Substitutions at the interface of a nanobody with an Escherichia coli fimbrial protein

The target was a fimbrial protein from Escherichia coli, or possibly one domain of it: AACPLLLGKIKVLASEFDANNFTLNKGTAENIGFAIFLDDGTLTRMRPGLKTPLKDNGSGQYFLNLNAQYARTSGNPVTKGSVESTVTIKISAD

The starting binder was a nanobody (VHH): QVQLVESGGGLVQAGGSLRLSCAASGSVFSDNVSGWYRQAPGKQRELVAAIGSRGNTNYADSVKGRFTLSRDNAKNTVYLQMNSLKPEDTAVYYCNVFVEEDYWGQGTQVTVSS

None of these binders was made or assayed, and all structures and outcomes were computed. Residues are numbered sequentially along each chain, not by an antibody scheme.

The site comprised target strand residues I32, A35, F37, N67 and Q69 to R72, with loop residues F22, D39 to L43, N65 and V78. The nanobody initially placed CDR1 against target F37, L43 and Q69, CDR2 against T42, and CDR3 across F22, A35, F37, Q69, A71 and R72. Each round modified the best design so far, termed the parent sequence.

Round 1 introduced S53E+Y59T into CDR2, where S53 grazed target N67 and Y59 had no stable contact. The pair amounted to a predicted downgrade in binding and was discarded. The variant could not be placed reliably on the target, so the contacts offered no explanation.

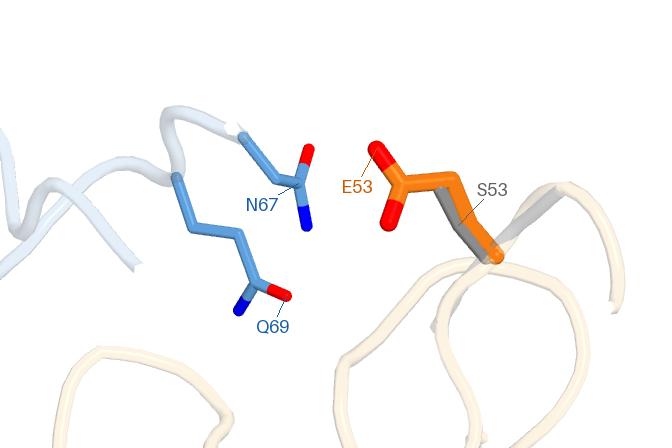
S53E overlaid on the parent pose near target N67 and Q69, with the old side chain gray, the new one orange and target residues blue. These views use one predicted model apiece and draw its polar contacts as dashes; a bond that most other predictions lack is treated as absent in the text.

Round 2 tested F98G in CDR3. The phenylalanine rested against target F22, A35, F37, Q69 and A71, and its backbone hydrogen-bonded to Q69. Predicted binding under F98G was impaired, and the parent sequence was kept. No dependable pose emerged, plausibly because removing the ring left a largely hydrophobic patch uncovered.

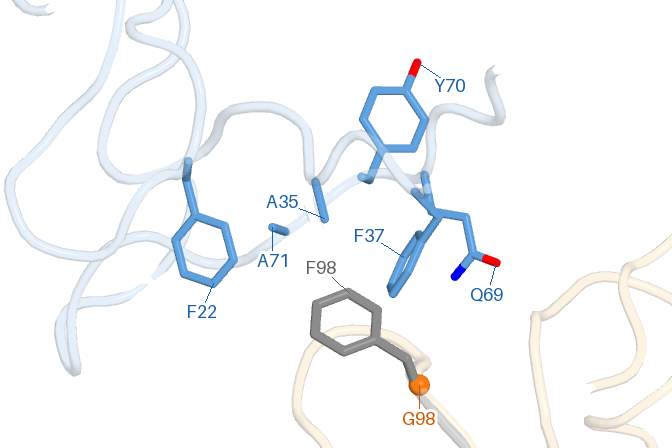
F98G overlaid on the parent pose among target F22, A35, F37, Q69 and A71.

Round 3 combined S53D+R54Q+E100Y. Binder S53 lay at the edge of target N67, binder R54 had no persistent partner, and binder E100 leaned on target R72, their backbones sharing a hydrogen bond. Relative to the parent sequence, the variant was predicted to bind worse, and it was dropped. Its placement was uncertain, and the three effects could not be separated.

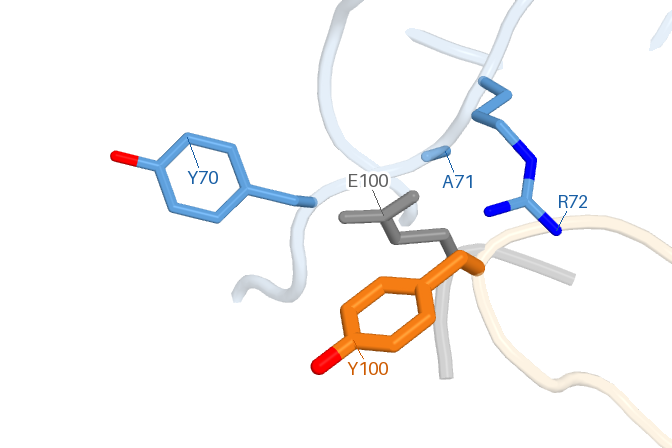
E100Y beside target Y70, A71 and R72.

Round 4 brought D31R+V33P+T57K. Binder D31 brushed target Q69, while V33 contacted target F37 and L43 and hydrogen-bonded to Q69 through its backbone. Binder T57 made no lasting contact. The variant's predicted engagement with the target intensified, and it became the parent sequence. P33 now sat against target F37 and Q69, while R31 and K57 only skimmed target Q69 and G41, respectively. Binder S53 gained a hydrogen bond to target N67, and binder E100 reached target Y70, although the backbone bonds from positions 33 and 98 to Q69 disappeared. Proline cannot donate a backbone hydrogen bond but may have compensated by stiffening CDR1; its contribution was not isolated.

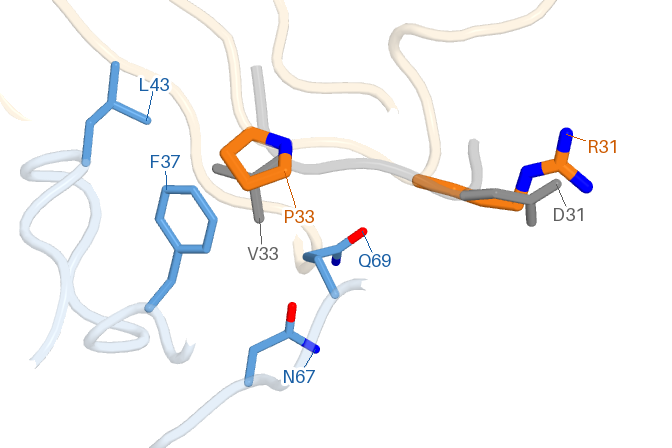
V33P and D31R with target F37, L43, N67 and Q69.

Round 5 examined N32D+N58L, replacing one asparagine in marginal contact with target Q69 and another lying against target G41 and T42. With this pair, the modelled association deteriorated sharply, and neither was retained. No clear pose was obtained. Either the added charge or the loss of a polar amide beside the target loop could have been responsible.

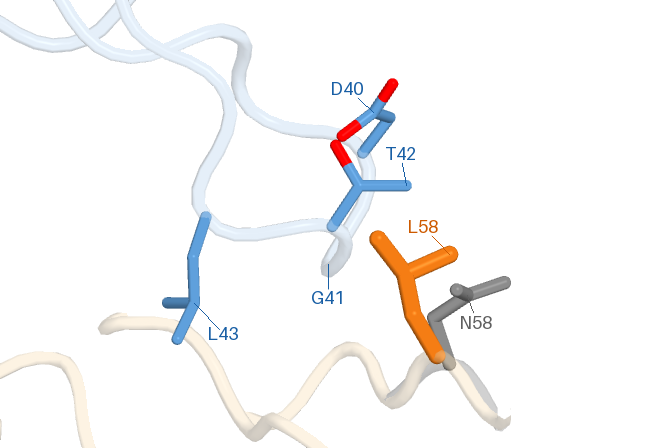
N58L overlaid on the parent pose beside target D40, G41, T42 and L43.

Round 6 tested R54Y+K57Y. In the parent sequence, R54 formed a salt bridge with target D39, and K57 scarcely reached target G41. The pair was computed to be neutral for binding and was not adopted. Y54 still lay against D39, whereas Y57 found no stable partner. Binder L47 gained contact with target L43, and binder N56 lost its hydrogen bond to the D39 backbone. The salt bridge thus appeared replaceable, perhaps because packing made up for it.

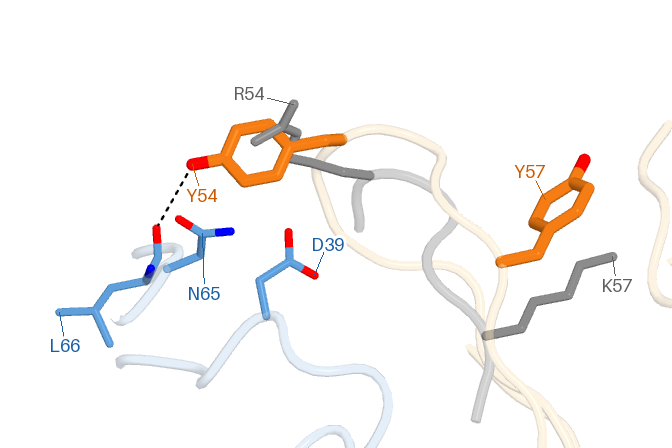
R54Y and K57Y with target D39, N65 and L66.

Round 7 made the single substitution P33L, at the proline that met target F37 and Q69. Predicted binding was severely impaired, so proline stayed. The model gave no trustworthy pose. Leucine is also hydrophobic, which suggested that the position depended on proline's compactness or its restraint of the backbone.

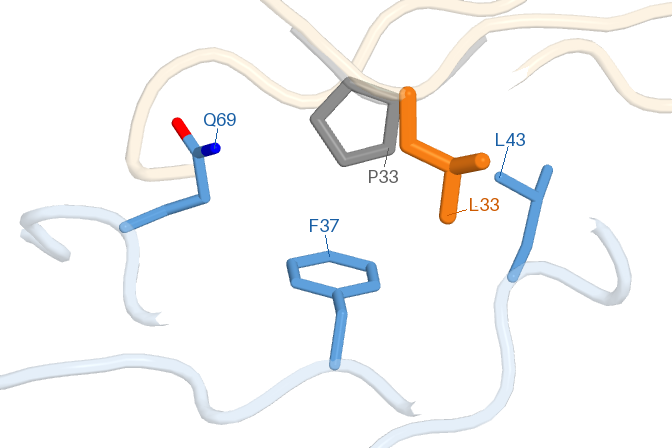
P33L overlaid on the parent pose near target F37, L43 and Q69.

Round 8 tested P33L+E100S, altering the same proline and a glutamate that touched target Y70 and held R72 by a salt bridge and a backbone hydrogen bond. Relative to the parent sequence, the variant was expected to bind far worse, and it was rejected. Its pose was unresolved. Since P33L alone had produced a large predicted loss, little could be inferred about serine.

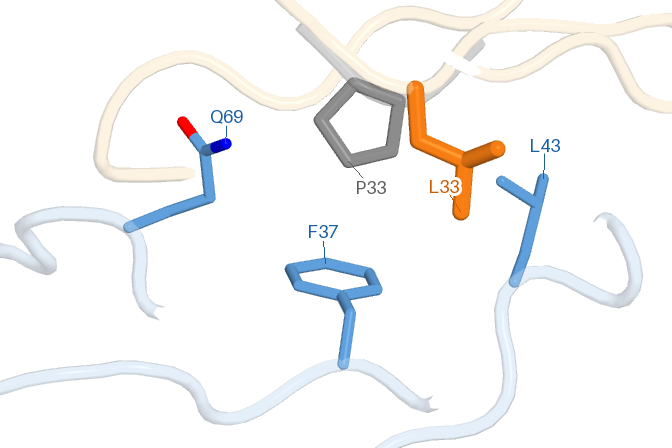
P33L from the double variant, overlaid on the parent pose with target F37, L43 and Q69.

Round 9 introduced S53L+R54I+E100D. Binder S53 hydrogen-bonded to target N67, while R54 and E100 formed salt bridges with target D39 and R72. The variant's predicted engagement faded markedly, and the parent sequence stood. No reliable complex was found. The aliphatic residues may have left polar target groups unpartnered, or the shorter aspartate may have lacked reach.

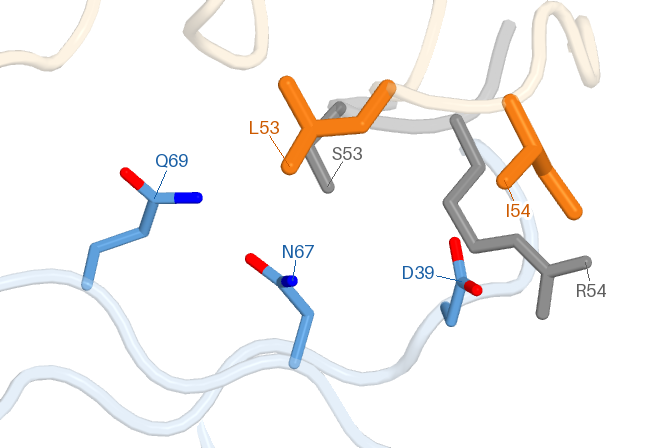
S53L and R54I overlaid on the parent pose with target D39, N67 and Q69.

Round 10 examined S34V+G35M+S53N. Binder S34 and G35 both lightly touched target L43, and S53 bonded to target N67. With these substitutions, the computed association deteriorated greatly, and they were set aside. The pose was again uncertain. All three added bulk, so crowding at the interface or within the nanobody was a possible cause.

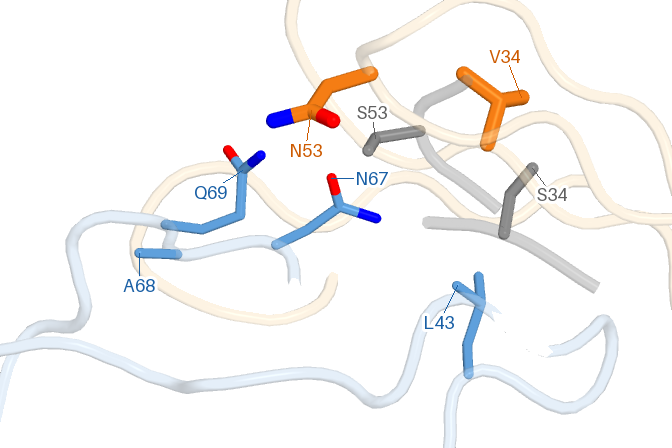
S53N and S34V with target L43, N67, A68 and Q69.

Round 11, R54G+E100G, removed the side chains that paired with target D39 and R72. This represented a predicted downgrade and was not carried forward. No convincing placement resulted. The glycines presumably gave up packing as well as charge, and may have loosened both loops.

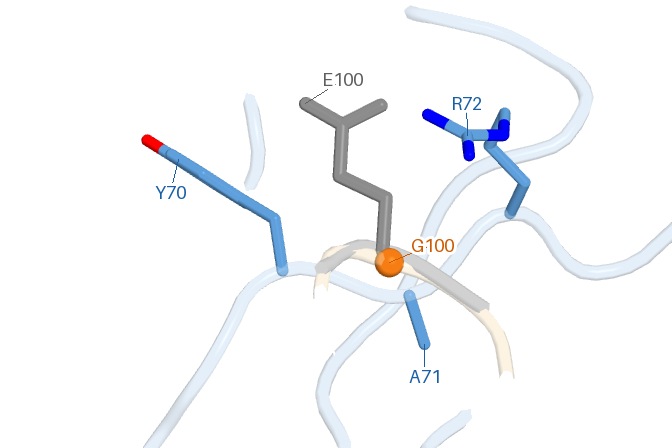
E100G beside target Y70, A71 and R72.

Round 12 tested E100M alone, at the glutamate that contacted target Y70 and formed a salt bridge with R72. Predicted binding under E100M was greatly improved, and the variant became the parent sequence. Methionine lost the salt bridge but kept the backbone hydrogen bond with R72, and it lay against target I32 and A71 as well as Y70 and R72. Despite the arginine, this surface apparently suited a flexible nonpolar chain, which is less costly to bury than a carboxylate.

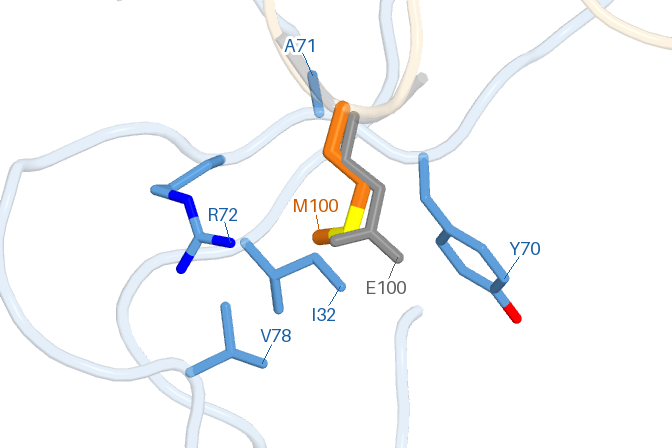
E100M among target I32, Y70, A71, R72 and V78.

Round 13 isolated N58L, at the asparagine adjoining target G41 and T42. Relative to the parent sequence, the variant was predicted to bind far worse, and asparagine was kept. No pose could be assigned with confidence. The exposed backbone of the target loop may favor a polar neighbor, and this substitution could have accounted for the result of round 5.

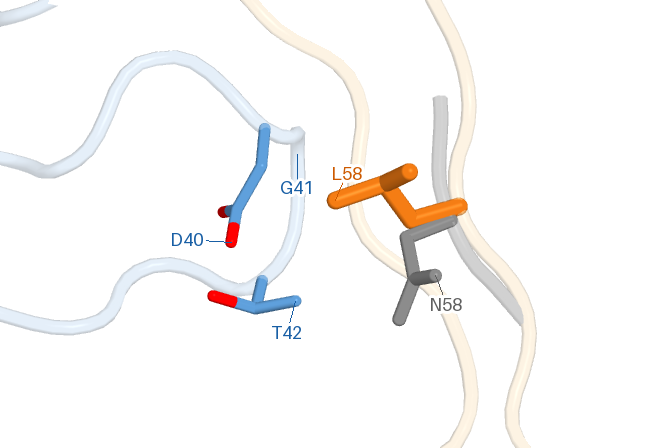
N58L overlaid on the parent pose beside target D40, G41 and T42.

Round 14 combined G35V+R54Y+M100L. Binder G35 grazed target L43, R54 paired with target D39, and M100 covered target I32 and Y70 to R72. The variant's modelled engagement fell steeply, and it was discarded. Its contacts could not be established. Because R54Y had been tolerated in round 6, suspicion fell more on bulk at position 35 or branching at position 100, though neither was tested alone.

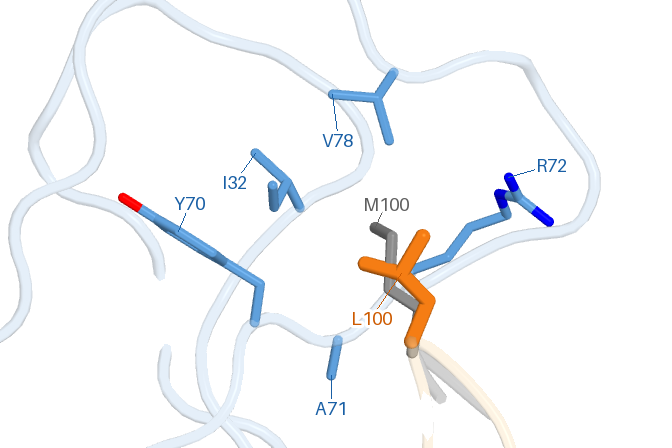
M100L among target I32, Y70, A71, R72 and V78.

Round 15 applied F98N to the ring seated on target F22, A35, F37, Q69 and A71. With F98N, the predicted association deteriorated drastically, and phenylalanine remained. The variant had no well-defined pose. A small polar amide was probably a poor match for this broad, mostly nonpolar patch.

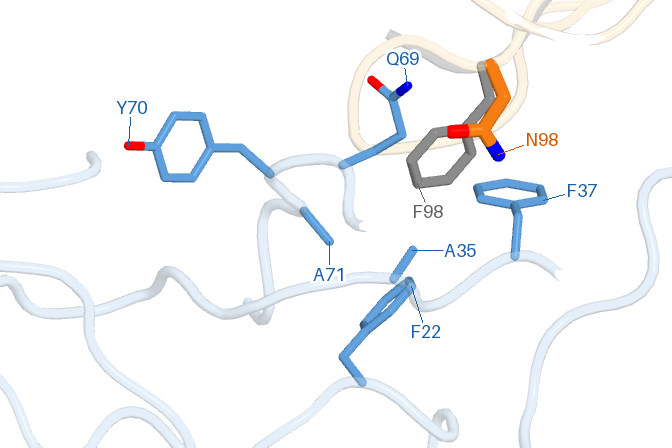
F98N overlaid on the parent pose among target F22, A35, F37, Q69 and A71.

Round 16 tested A50S+F98K, changing the same ring and an alanine that rested on target L43. The pair was a large predicted downgrade and was rejected. No secure placement was found. Burying a lysine charge in the hydrophobic patch was a likely penalty, although serine beside L43 may have contributed.

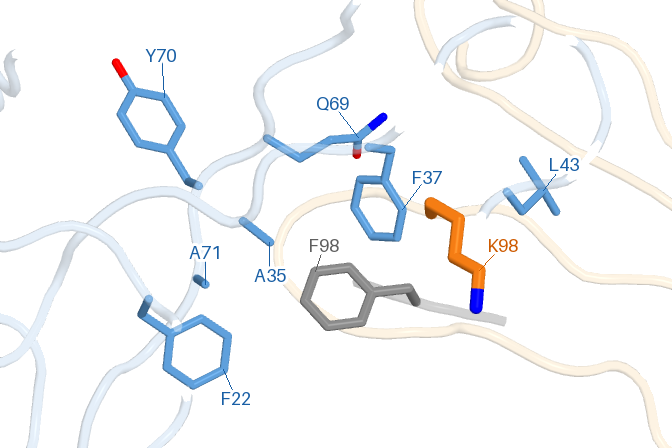
F98K with target F22, A35, F37, L43, Q69 and A71.

Round 17 introduced R54H+N56Y+F98M. Binder R54 and N56 held target D39 by a salt bridge and hydrogen bonds, respectively, while F98 occupied the patch around target F37. Computed binding was heavily impaired, and the parent sequence was unchanged. The pose remained undetermined. Methionine may not have reproduced the flat aromatic surface, but disruption around D39 was also plausible.

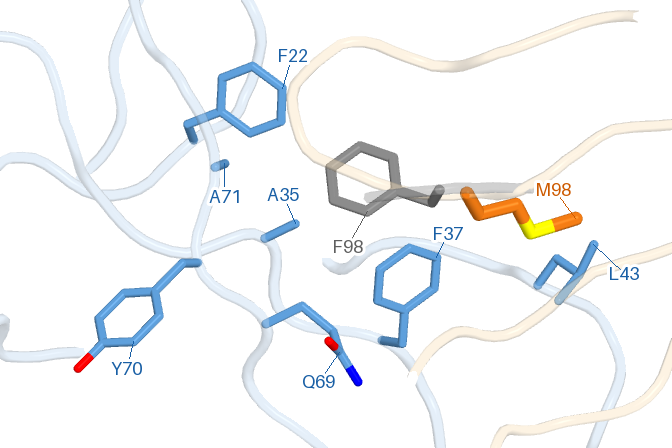
F98M overlaid on the parent pose with target F22, A35, F37, L43, Q69 and A71.

Round 18 examined S34E+N96Y, at CDR1 and CDR3 residues that each made only glancing contact with target L43. Relative to the parent sequence, the variant was predicted to bind better, and both substitutions were kept. Y96 settled against L43, while E34 still hardly reached it. Elsewhere, the binder's R31 backbone gained a hydrogen bond to target N67, its A50 met target G41, and its N58 hydrogen-bonded to the G41 backbone. Covering the leucine with an aromatic ring was a reasonable explanation, but the two substitutions were not separated.

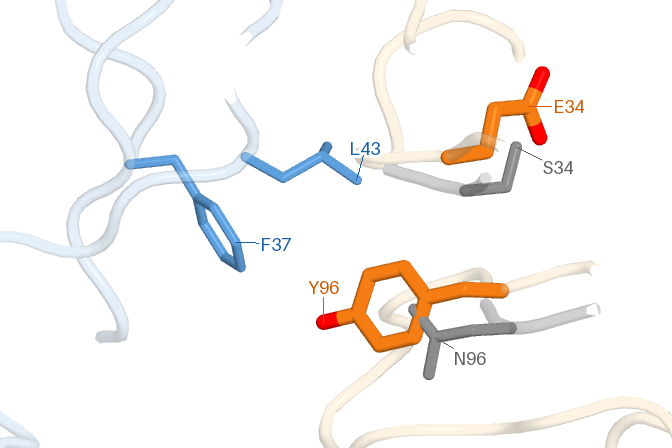
N96Y and S34E with target F37 and L43.

The best design overall carried D31R+V33P+S34E+T57K+N96Y+E100M, had a confidently modelled interface, and was predicted to bind far better than the starting nanobody: QVQLVESGGGLVQAGGSLRLSCAASGSVFSRNPEGWYRQAPGKQRELVAAIGSRGNKNYADSVKGRFTLSRDNAKNTVYLQMNSLKPEDTAVYYCYVFVMEDYWGQGTQVTVSS

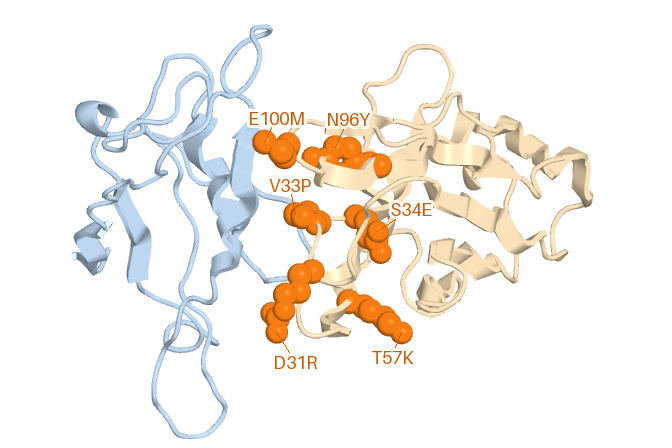
The whole final complex, with the target pale blue, the binder pale orange and side chains that differ from the start as orange spheres.

For this target, the predictions favored a hydrophobic core with a polar rim. The core called for phenylalanine at binder position 98 over target F22, A35, F37 and A71, methionine at 100 along target Y70 to R72 with its backbone bonded to R72, and a compact proline at 33 against target F37 and Q69. Binder Y37, L47, A50 and Y96 surrounded target L43, with Y96 supported only in combination with E34. At the rim, binder S53, R54 and N56 bonded to target D39, binder N58 to target G41, and binder R31 and N32 to target Q69; position 54 also tolerated tyrosine in one pairing. The predictions argued most directly against glycine or a small polar residue at 98 and leucine at 33 or 58. On the weaker evidence of combined substitutions, they also discouraged a charge at 98 and larger side chains at 35 and 53.